# Reading a minibinder interface, mutant by mutant

Our target is a bacterial winged helix DNA-binding domain-containing protein: MTAPAFDETIHAPLRLKACVQLSTVQQMAFSALRDDLRVADSVLSKHLKTLAEAGYVTLDRPTGQGGRPRTWVSLTKEGRRALAGHLAALEEMVTATRAAPPVT

Our starting design is a 93-residue minibinder: SNINPARLGERLEGVIDKYKSRMTAADLMDAKIIYAIILWDATRGKEPDDIYEYLMRPFGGALRPLQKRVLREMYEAAVEVEEEAKAEAAAAQ

Computed backbone of the complex, before any changes:
Amino acid sequence: MTAPAFDETIHAPLRLKACVQLSTVQQMAFSALRDDLRVADSVLSKHLKTLAEAGYVTLDRPTGQGGRPRTWVSLTKEGRRALAGHLAALEEMVTATRAAPPVT
Amino acid sequence: SNINPARLGERLEGVIDKYKSRMTAADLMDAKIIYAIILWDATRGKEPDDIYEYLMRPFGGALRPLQKRVLREMYEAAVEVEEEAKAEAAAAQ
Repeated sequence: MTAPAFDETIHAPLRLKACVQLSTVQQMAFSALRDDLRVADSVLSKHLKTLAEAGYVTLDRPTGQGGRPRTWVSLTKEGRRALAGHLAALEEMVTATRAAPPVT
Repeated sequence: SNINPARLGERLEGVIDKYKSRMTAADLMDAKIIYAIILWDATRGKEPDDIYEYLMRPFGGALRPLQKRVLREMYEAAVEVEEEAKAEAAAAQ
């Protein structure tokens, strides 16, 4: 359905994996995503900032909490579309390699 | 020197097949991400050494030992395919 469109912002390995994980849910706690990716807070924060600047994720911190507020991460509509286009571009490349030369 | 995507893809799939029985679903997802990035970048002319650093630097700490081995072997496959392409080009002169 989505036309292939390679996206350099999503292509970075941790950002690609983050987007794939986020695509399976409406939102995910920052700590759950960090644990799934097995990276430090600062590493994930940098990548999420890059994705947010591209318009692909939002970070939400519910108001009124004290102590250690929970941060929720979601793909935006734009982010879901961009991920789908990027995966389509990668899959097109992978499909071309699996199309072994026809029997000649 | 341009890498042949079909030859590289075959080699990279071979690495996945070699380790697939030892992979969890999460391991397989990581292997597919590594495969796709190597295949895309190498066929666009990026050097295998640069692709390896690009993956290893942000991703290496996040990979289990098995997946680091997969990344290393996929990198080595890309190097071999590139060397074969150079040798074929030299022989054609």

Let's look at the site. On the target, a loop carrying F6, H11 and A12 leads into a helix bearing P13, L14, L16, K17 and V20. Another helix presents A89, L90, M93, V94, T97 and R98, and a separate loop supplies R38. The binder meets this largely nonpolar surface mainly with its helices 2 and 3.

All structures and binding effects here are computed, not measured. We compare each mutant with the parent, meaning the best design up to that point.

## 1. L39V

We begin in binder helix 2 with L39V, which is predicted to be deleterious. Leucine reaches the target's M93, V94 and T97, whereas valine keeps only M93. Its shorter reach may matter, as may the poorer fit of a beta-branched residue in a helix. We keep leucine.

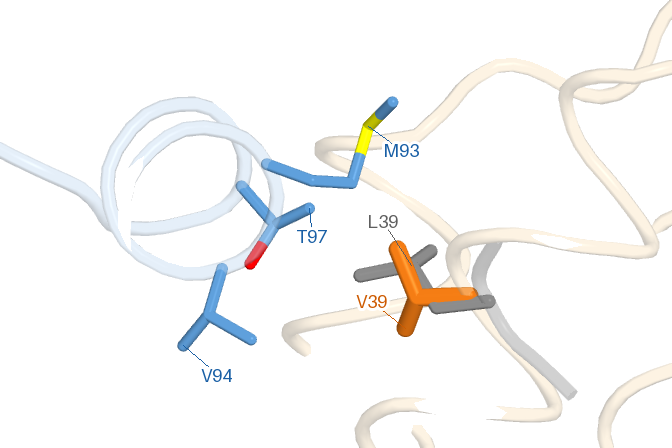
L39V beside target M93, V94 and T97, with the old side chain gray, the new one orange and target residues blue. These views use one predicted model apiece and draw its polar contacts as dashes; the text counts only contacts that most of the models share.

## 2. I37F

With I37F, also in helix 2, predicted affinity falls. Isoleucine rests against target H11 and P13. The ring adds target A12 and L16, but binder P58 loses its contact with P13. Perhaps the extra bulk unsettles the neighboring helix: touching more of the target need not mean fitting better.

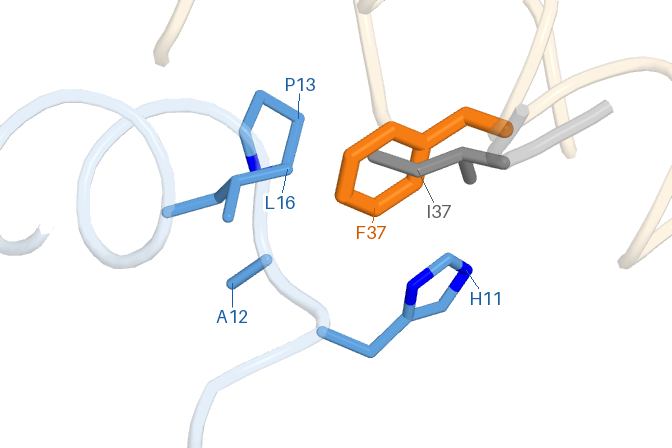
I37F with target H11, A12, P13 and L16.

## 3. W40K

W40K gives a large predicted loss. From helix 2, the tryptophan spans target F6, H11, A89, L90 and M93, while the lysine cannot be placed reliably. A flexible, charged side chain is probably a poor match for this mostly hydrophobic patch, and the parent stands.

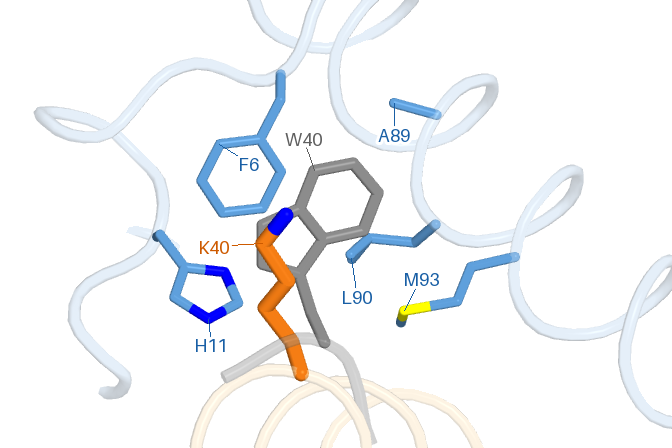
W40K with target F6, H11, A89, L90 and M93.

## 4. M29L

M29L, in helix 2, is predicted to be beneficial. Both side chains meet target V20. Elsewhere, binder A62 gains a backbone hydrogen bond to target R38, and binder A36 loses touch with target L90. Leucine may offer similar packing with less flexibility to give up on binding. We carry L29 forward.

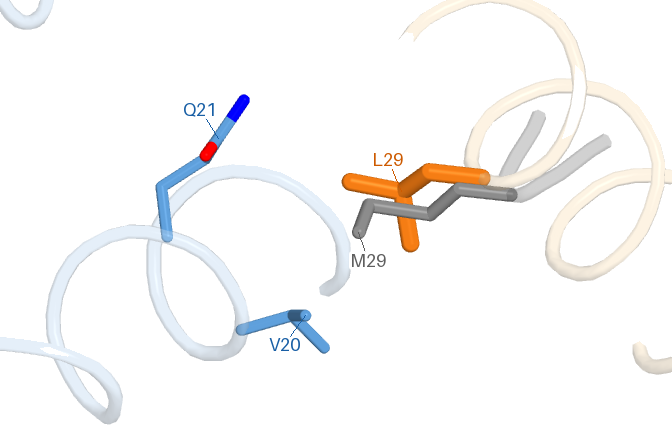
M29L with target V20 and Q21.

## 5. F59W

Over in helix 3, F59W brings a large predicted gain. Phenylalanine contacts target P13, L14 and K17, and tryptophan keeps just P13 and L14. But look at the neighbors: binder Y54 gains contact with target H11 and a hydrogen bond to the target's A12 backbone, and binder A36 returns to target L90. The broader ring may seat the whole interface better. W59 joins the parent.

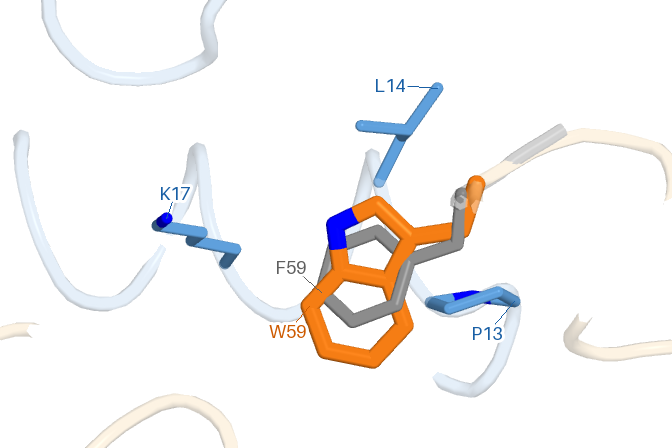
F59W with target P13, L14 and K17.

## 6. Y54M

Predicted binding is sharply reduced by Y54M, in the same helix. Tyrosine lies against target H11 and P13 and hydrogen-bonds to the A12 backbone, while methionine only grazes P13. New contacts from binder I37, P58 and W59 apparently cannot make up for the ring and its hydroxyl. Tyrosine stays.

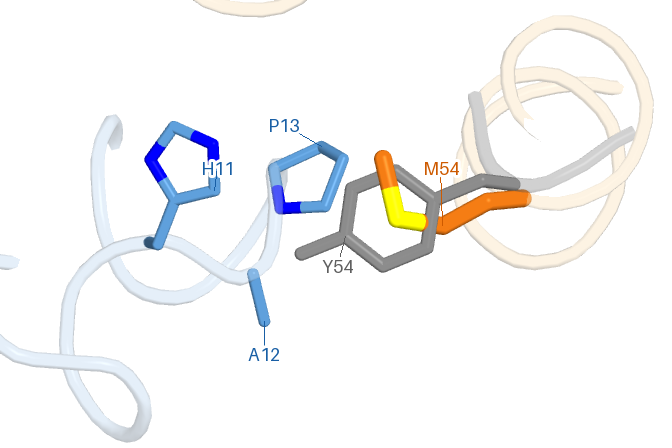
Y54M with target H11, A12 and P13.

## 7. R64W

R64W, in a binder loop, is predicted to be strongly deleterious. You might have guessed otherwise, since arginine sits near the like charge of target R38, and tryptophan rests against that residue without the repulsion. Binder Y54 loses target H11 while binder P58 gains target L14, but these contacts do not explain so large a loss.

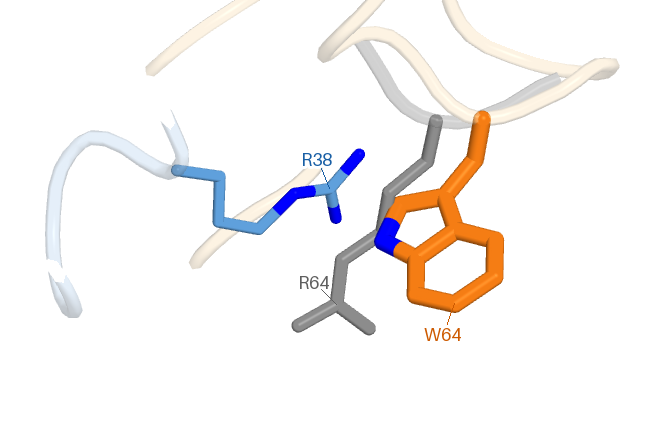
R64W with target R38.

## 8. L29V and Y35W

Now we pair L29V with Y35W in helix 2, and predicted affinity falls steeply. Valine scarcely reaches target V20, which leucine contacts well, and either ring at position 35 meets target V94. Binder Y54 also loses target H11 and its bond to the A12 backbone. We cannot divide the blame between the mutations, and neither is kept.

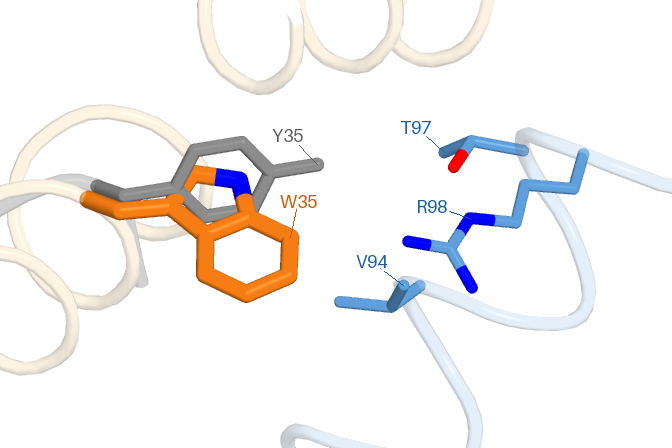
Y35W with target V94, T97 and R98.

## 9. I33T

I33T produces a large predicted loss. This helix 2 isoleucine covers target L16 and K17, and threonine retains only L16. Binder Y54 again loses target H11 and A12, although new contacts form elsewhere with target K17, L37 and R38. A smaller, polar side chain seems ill suited to lying against a leucine and the hydrocarbon stem of a lysine.

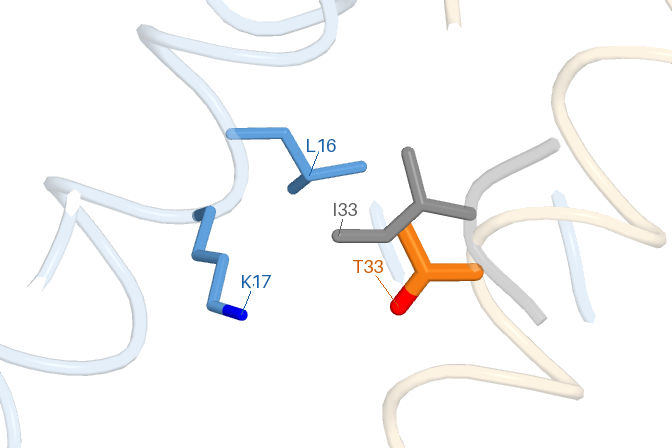
I33T with target L16 and K17.

## 10. W40L and L55M

Together, W40L and L55M leave predicted binding greatly reduced. Leucine at position 40 keeps target F6, H11, L90 and M93 but misses A89. In helix 3, methionine loosens the contact that L55 makes with target P13. Binder L39 also loses target M93 and V94, and binder Y54 loses target H11. Either mutation, or both, could be responsible, and the parent stays as it is.

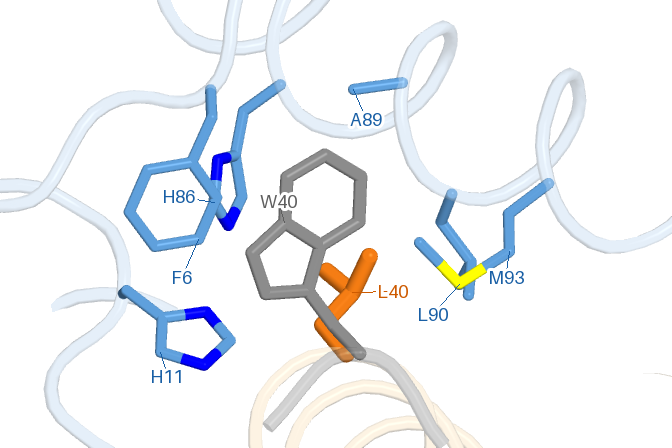
W40L with target F6, H11, H86, A89, L90 and M93.

## 11. Y35F

Y35F is predicted to be neutral. Both rings lean on target V94 from helix 2, and the other contacts hold steady. That suggests the hydroxyl contributes little in this parent. With nothing gained, we retain tyrosine.

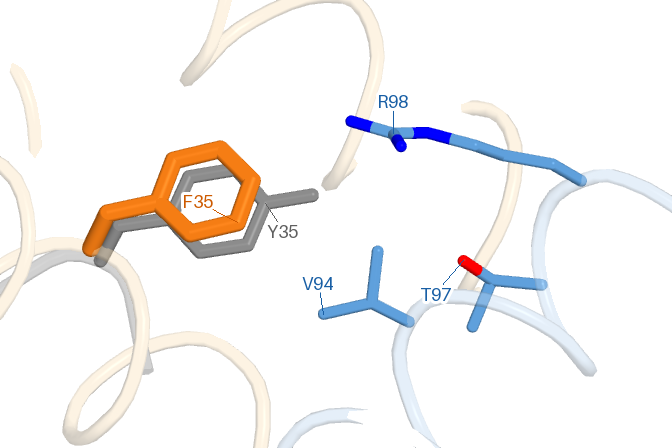
Y35F with target V94, T97 and R98.

## 12. G9I and P58E

With G9I and P58E, predicted affinity rises. In helix 1, glycine has no lasting contact with the target, whereas isoleucine reaches its V94 and T97. In helix 3, proline and glutamate alike only brush target P13 and L14. Binder L29 gains target K17, while binder Y35 and L39 give up target V94, and binder A36 gives up target L90.

The new hydrophobic contact from I9 is an appealing explanation, but neither mutation is tested alone. Both go forward.

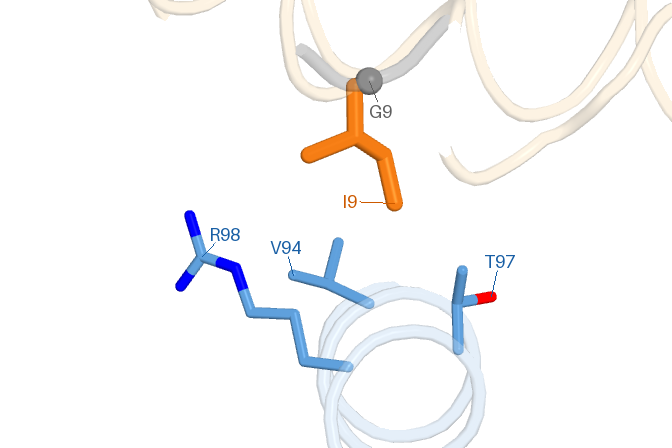
G9I with target V94, T97 and R98.

## 13. L39S

L39S leaves predicted binding essentially unchanged. In this parent, leucine contacts only target M93, which serine hardly reaches. Binder Y35 regains target V94, and binder I37 loses target H11. Why is serine tolerated when valine is not? The parents differ, and with binder I9 now covering target V94 and T97, position 39 may matter less. Leucine remains.

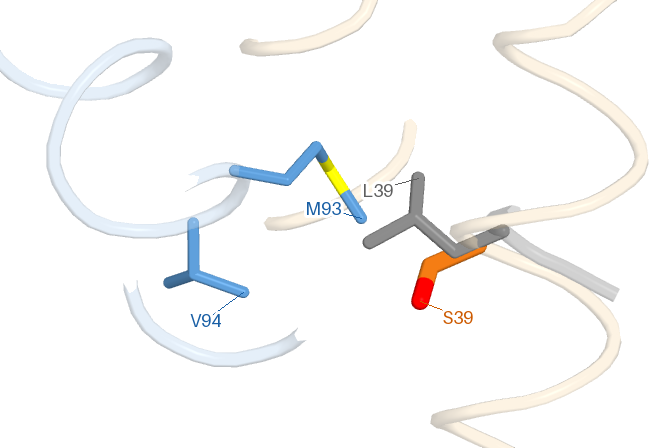
L39S with target M93 and V94.

## 14. D41L

For D41L, in helix 2, we see a predicted loss. Aspartate hydrogen-bonds to target H11, and leucine finds no stable partner. Binder L29 also loses target K17, and binder W40 loses target A89. Even at a mostly hydrophobic interface, this polar link appears worth having, and D41 stays.

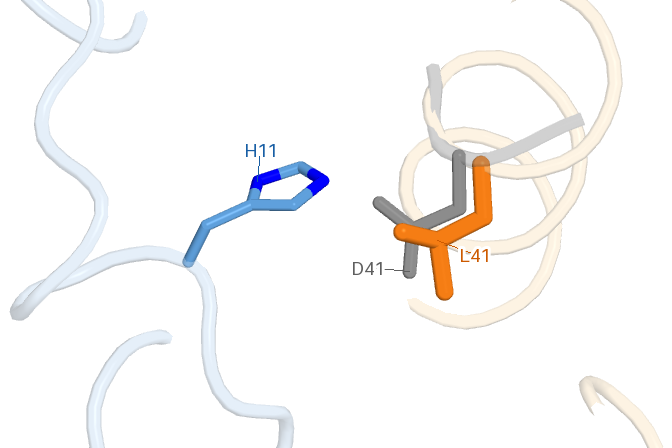
D41L with target H11.

## 15. E13Y

Predicted affinity holds about level with E13Y. In helix 1, glutamate forms a salt bridge with target R98, and tyrosine instead lies against that arginine. One kind of interaction plausibly compensates for the other. The parent keeps glutamate.

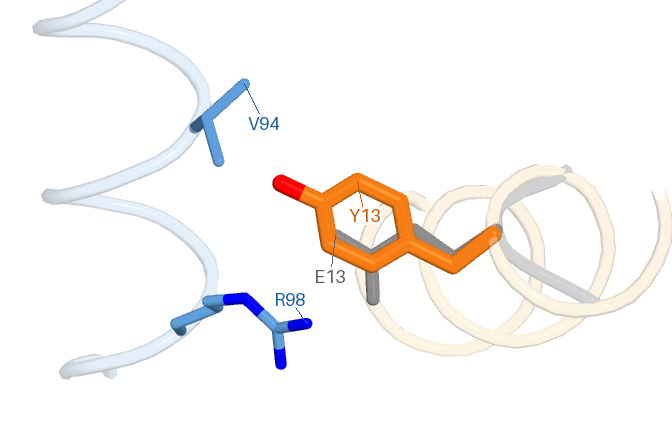
E13Y with target V94 and R98.

## 16. W40P

W40P is predicted to be roughly neutral, a surprise given how proline usually strains a helix. It loses target A89 but retains F6, H11, L90 and M93. Meanwhile, binder R44 gains contact with target F6 and a salt bridge to target E8, and binder I37 reaches target A12. These additions may offset the missing tryptophan ring. We continue with W40.

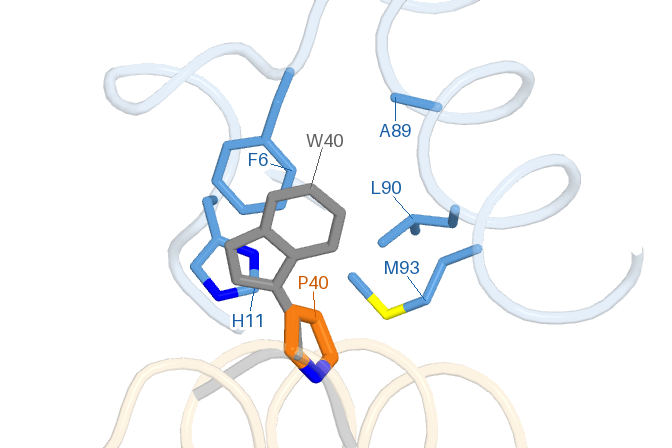
W40P with target F6, H11, A89, L90 and M93.

## 17. L39Y

L39Y reduces predicted binding. Tyrosine keeps leucine's contact with target M93, adds V94 and hydrogen-bonds to T97, while binder L29 loses target K17. The local picture looks richer, so the contacts do not readily explain the result. We stay with leucine.

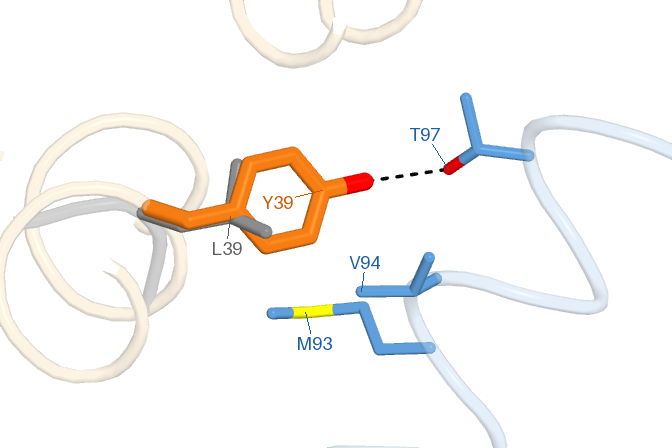
L39Y with target M93, V94 and T97.

## 18. E58D

E58D makes no appreciable difference to predicted binding. Glutamate skims target P13 and L14, aspartate skims only L14, and binder I37 loses target H11. With so light a touch from this helix 3 position, the length of the acidic side chain seems unimportant. E58 is retained.

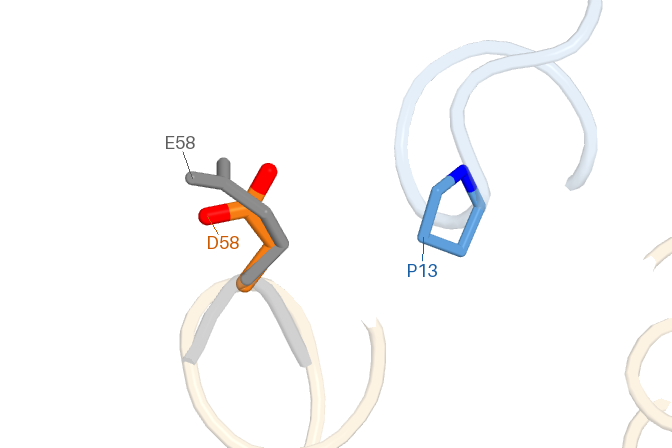
E58D with target P13.

## What this target wants from a binder

The best design of the series carries G9I, M29L, P58E and F59W: SNINPARLIERLEGVIDKYKSRMTAADLLDAKIIYAIILWDATRGKEPDDIYEYLMREWGGALRPLQKRVLREMYEAAVEVEEEAKAEAAAAQ

Its predicted binding is greatly improved over the start, and its interface is modelled with confidence.

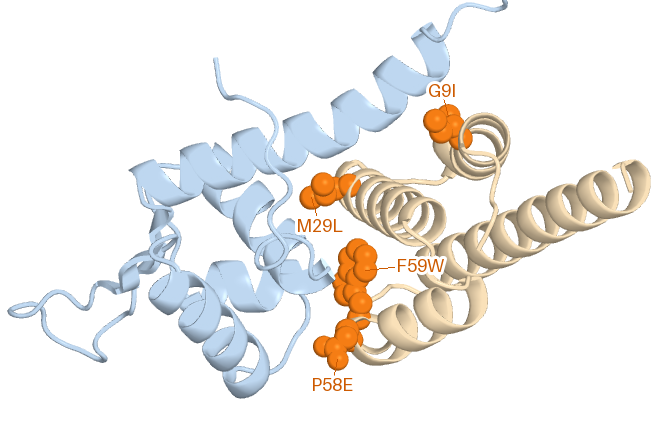
The whole final complex, with the target pale blue, the binder pale orange and the side chains that differ from the start as orange spheres.

So what should you take away? Around the target's P13, the predictions favor aromatic residues on binder helix 3: tryptophan at 59 and tyrosine at 54, alongside L55. On helix 2 they favor aliphatic side chains of moderate size, with L29 and I33 facing target L16, K17 and V20, and I37 facing target H11 and P13. Binder position 40 appears to need a nonpolar surface between target F6 and M93. Tryptophan supplies it, although proline does about as well with new contacts nearby. Binder I9, favored together with E58, extends the interface over target V94 and T97.

Among the binder's polar residues, the predictions favor D41 as a partner for target H11, and arginine over tryptophan at 64. Binder D30 forms a salt bridge with target K17, though its contribution is untested. There is some latitude elsewhere, with tyrosine tolerated at 13, phenylalanine at 35, aspartate at 58 and, in the parent carrying I9, serine at 39.

The predictions argue against lysine at 40, threonine at 33, methionine at 54, leucine at 41 and valine at 39. They also disfavor the larger rings tried at 37 and 39, even though those touch more of the target.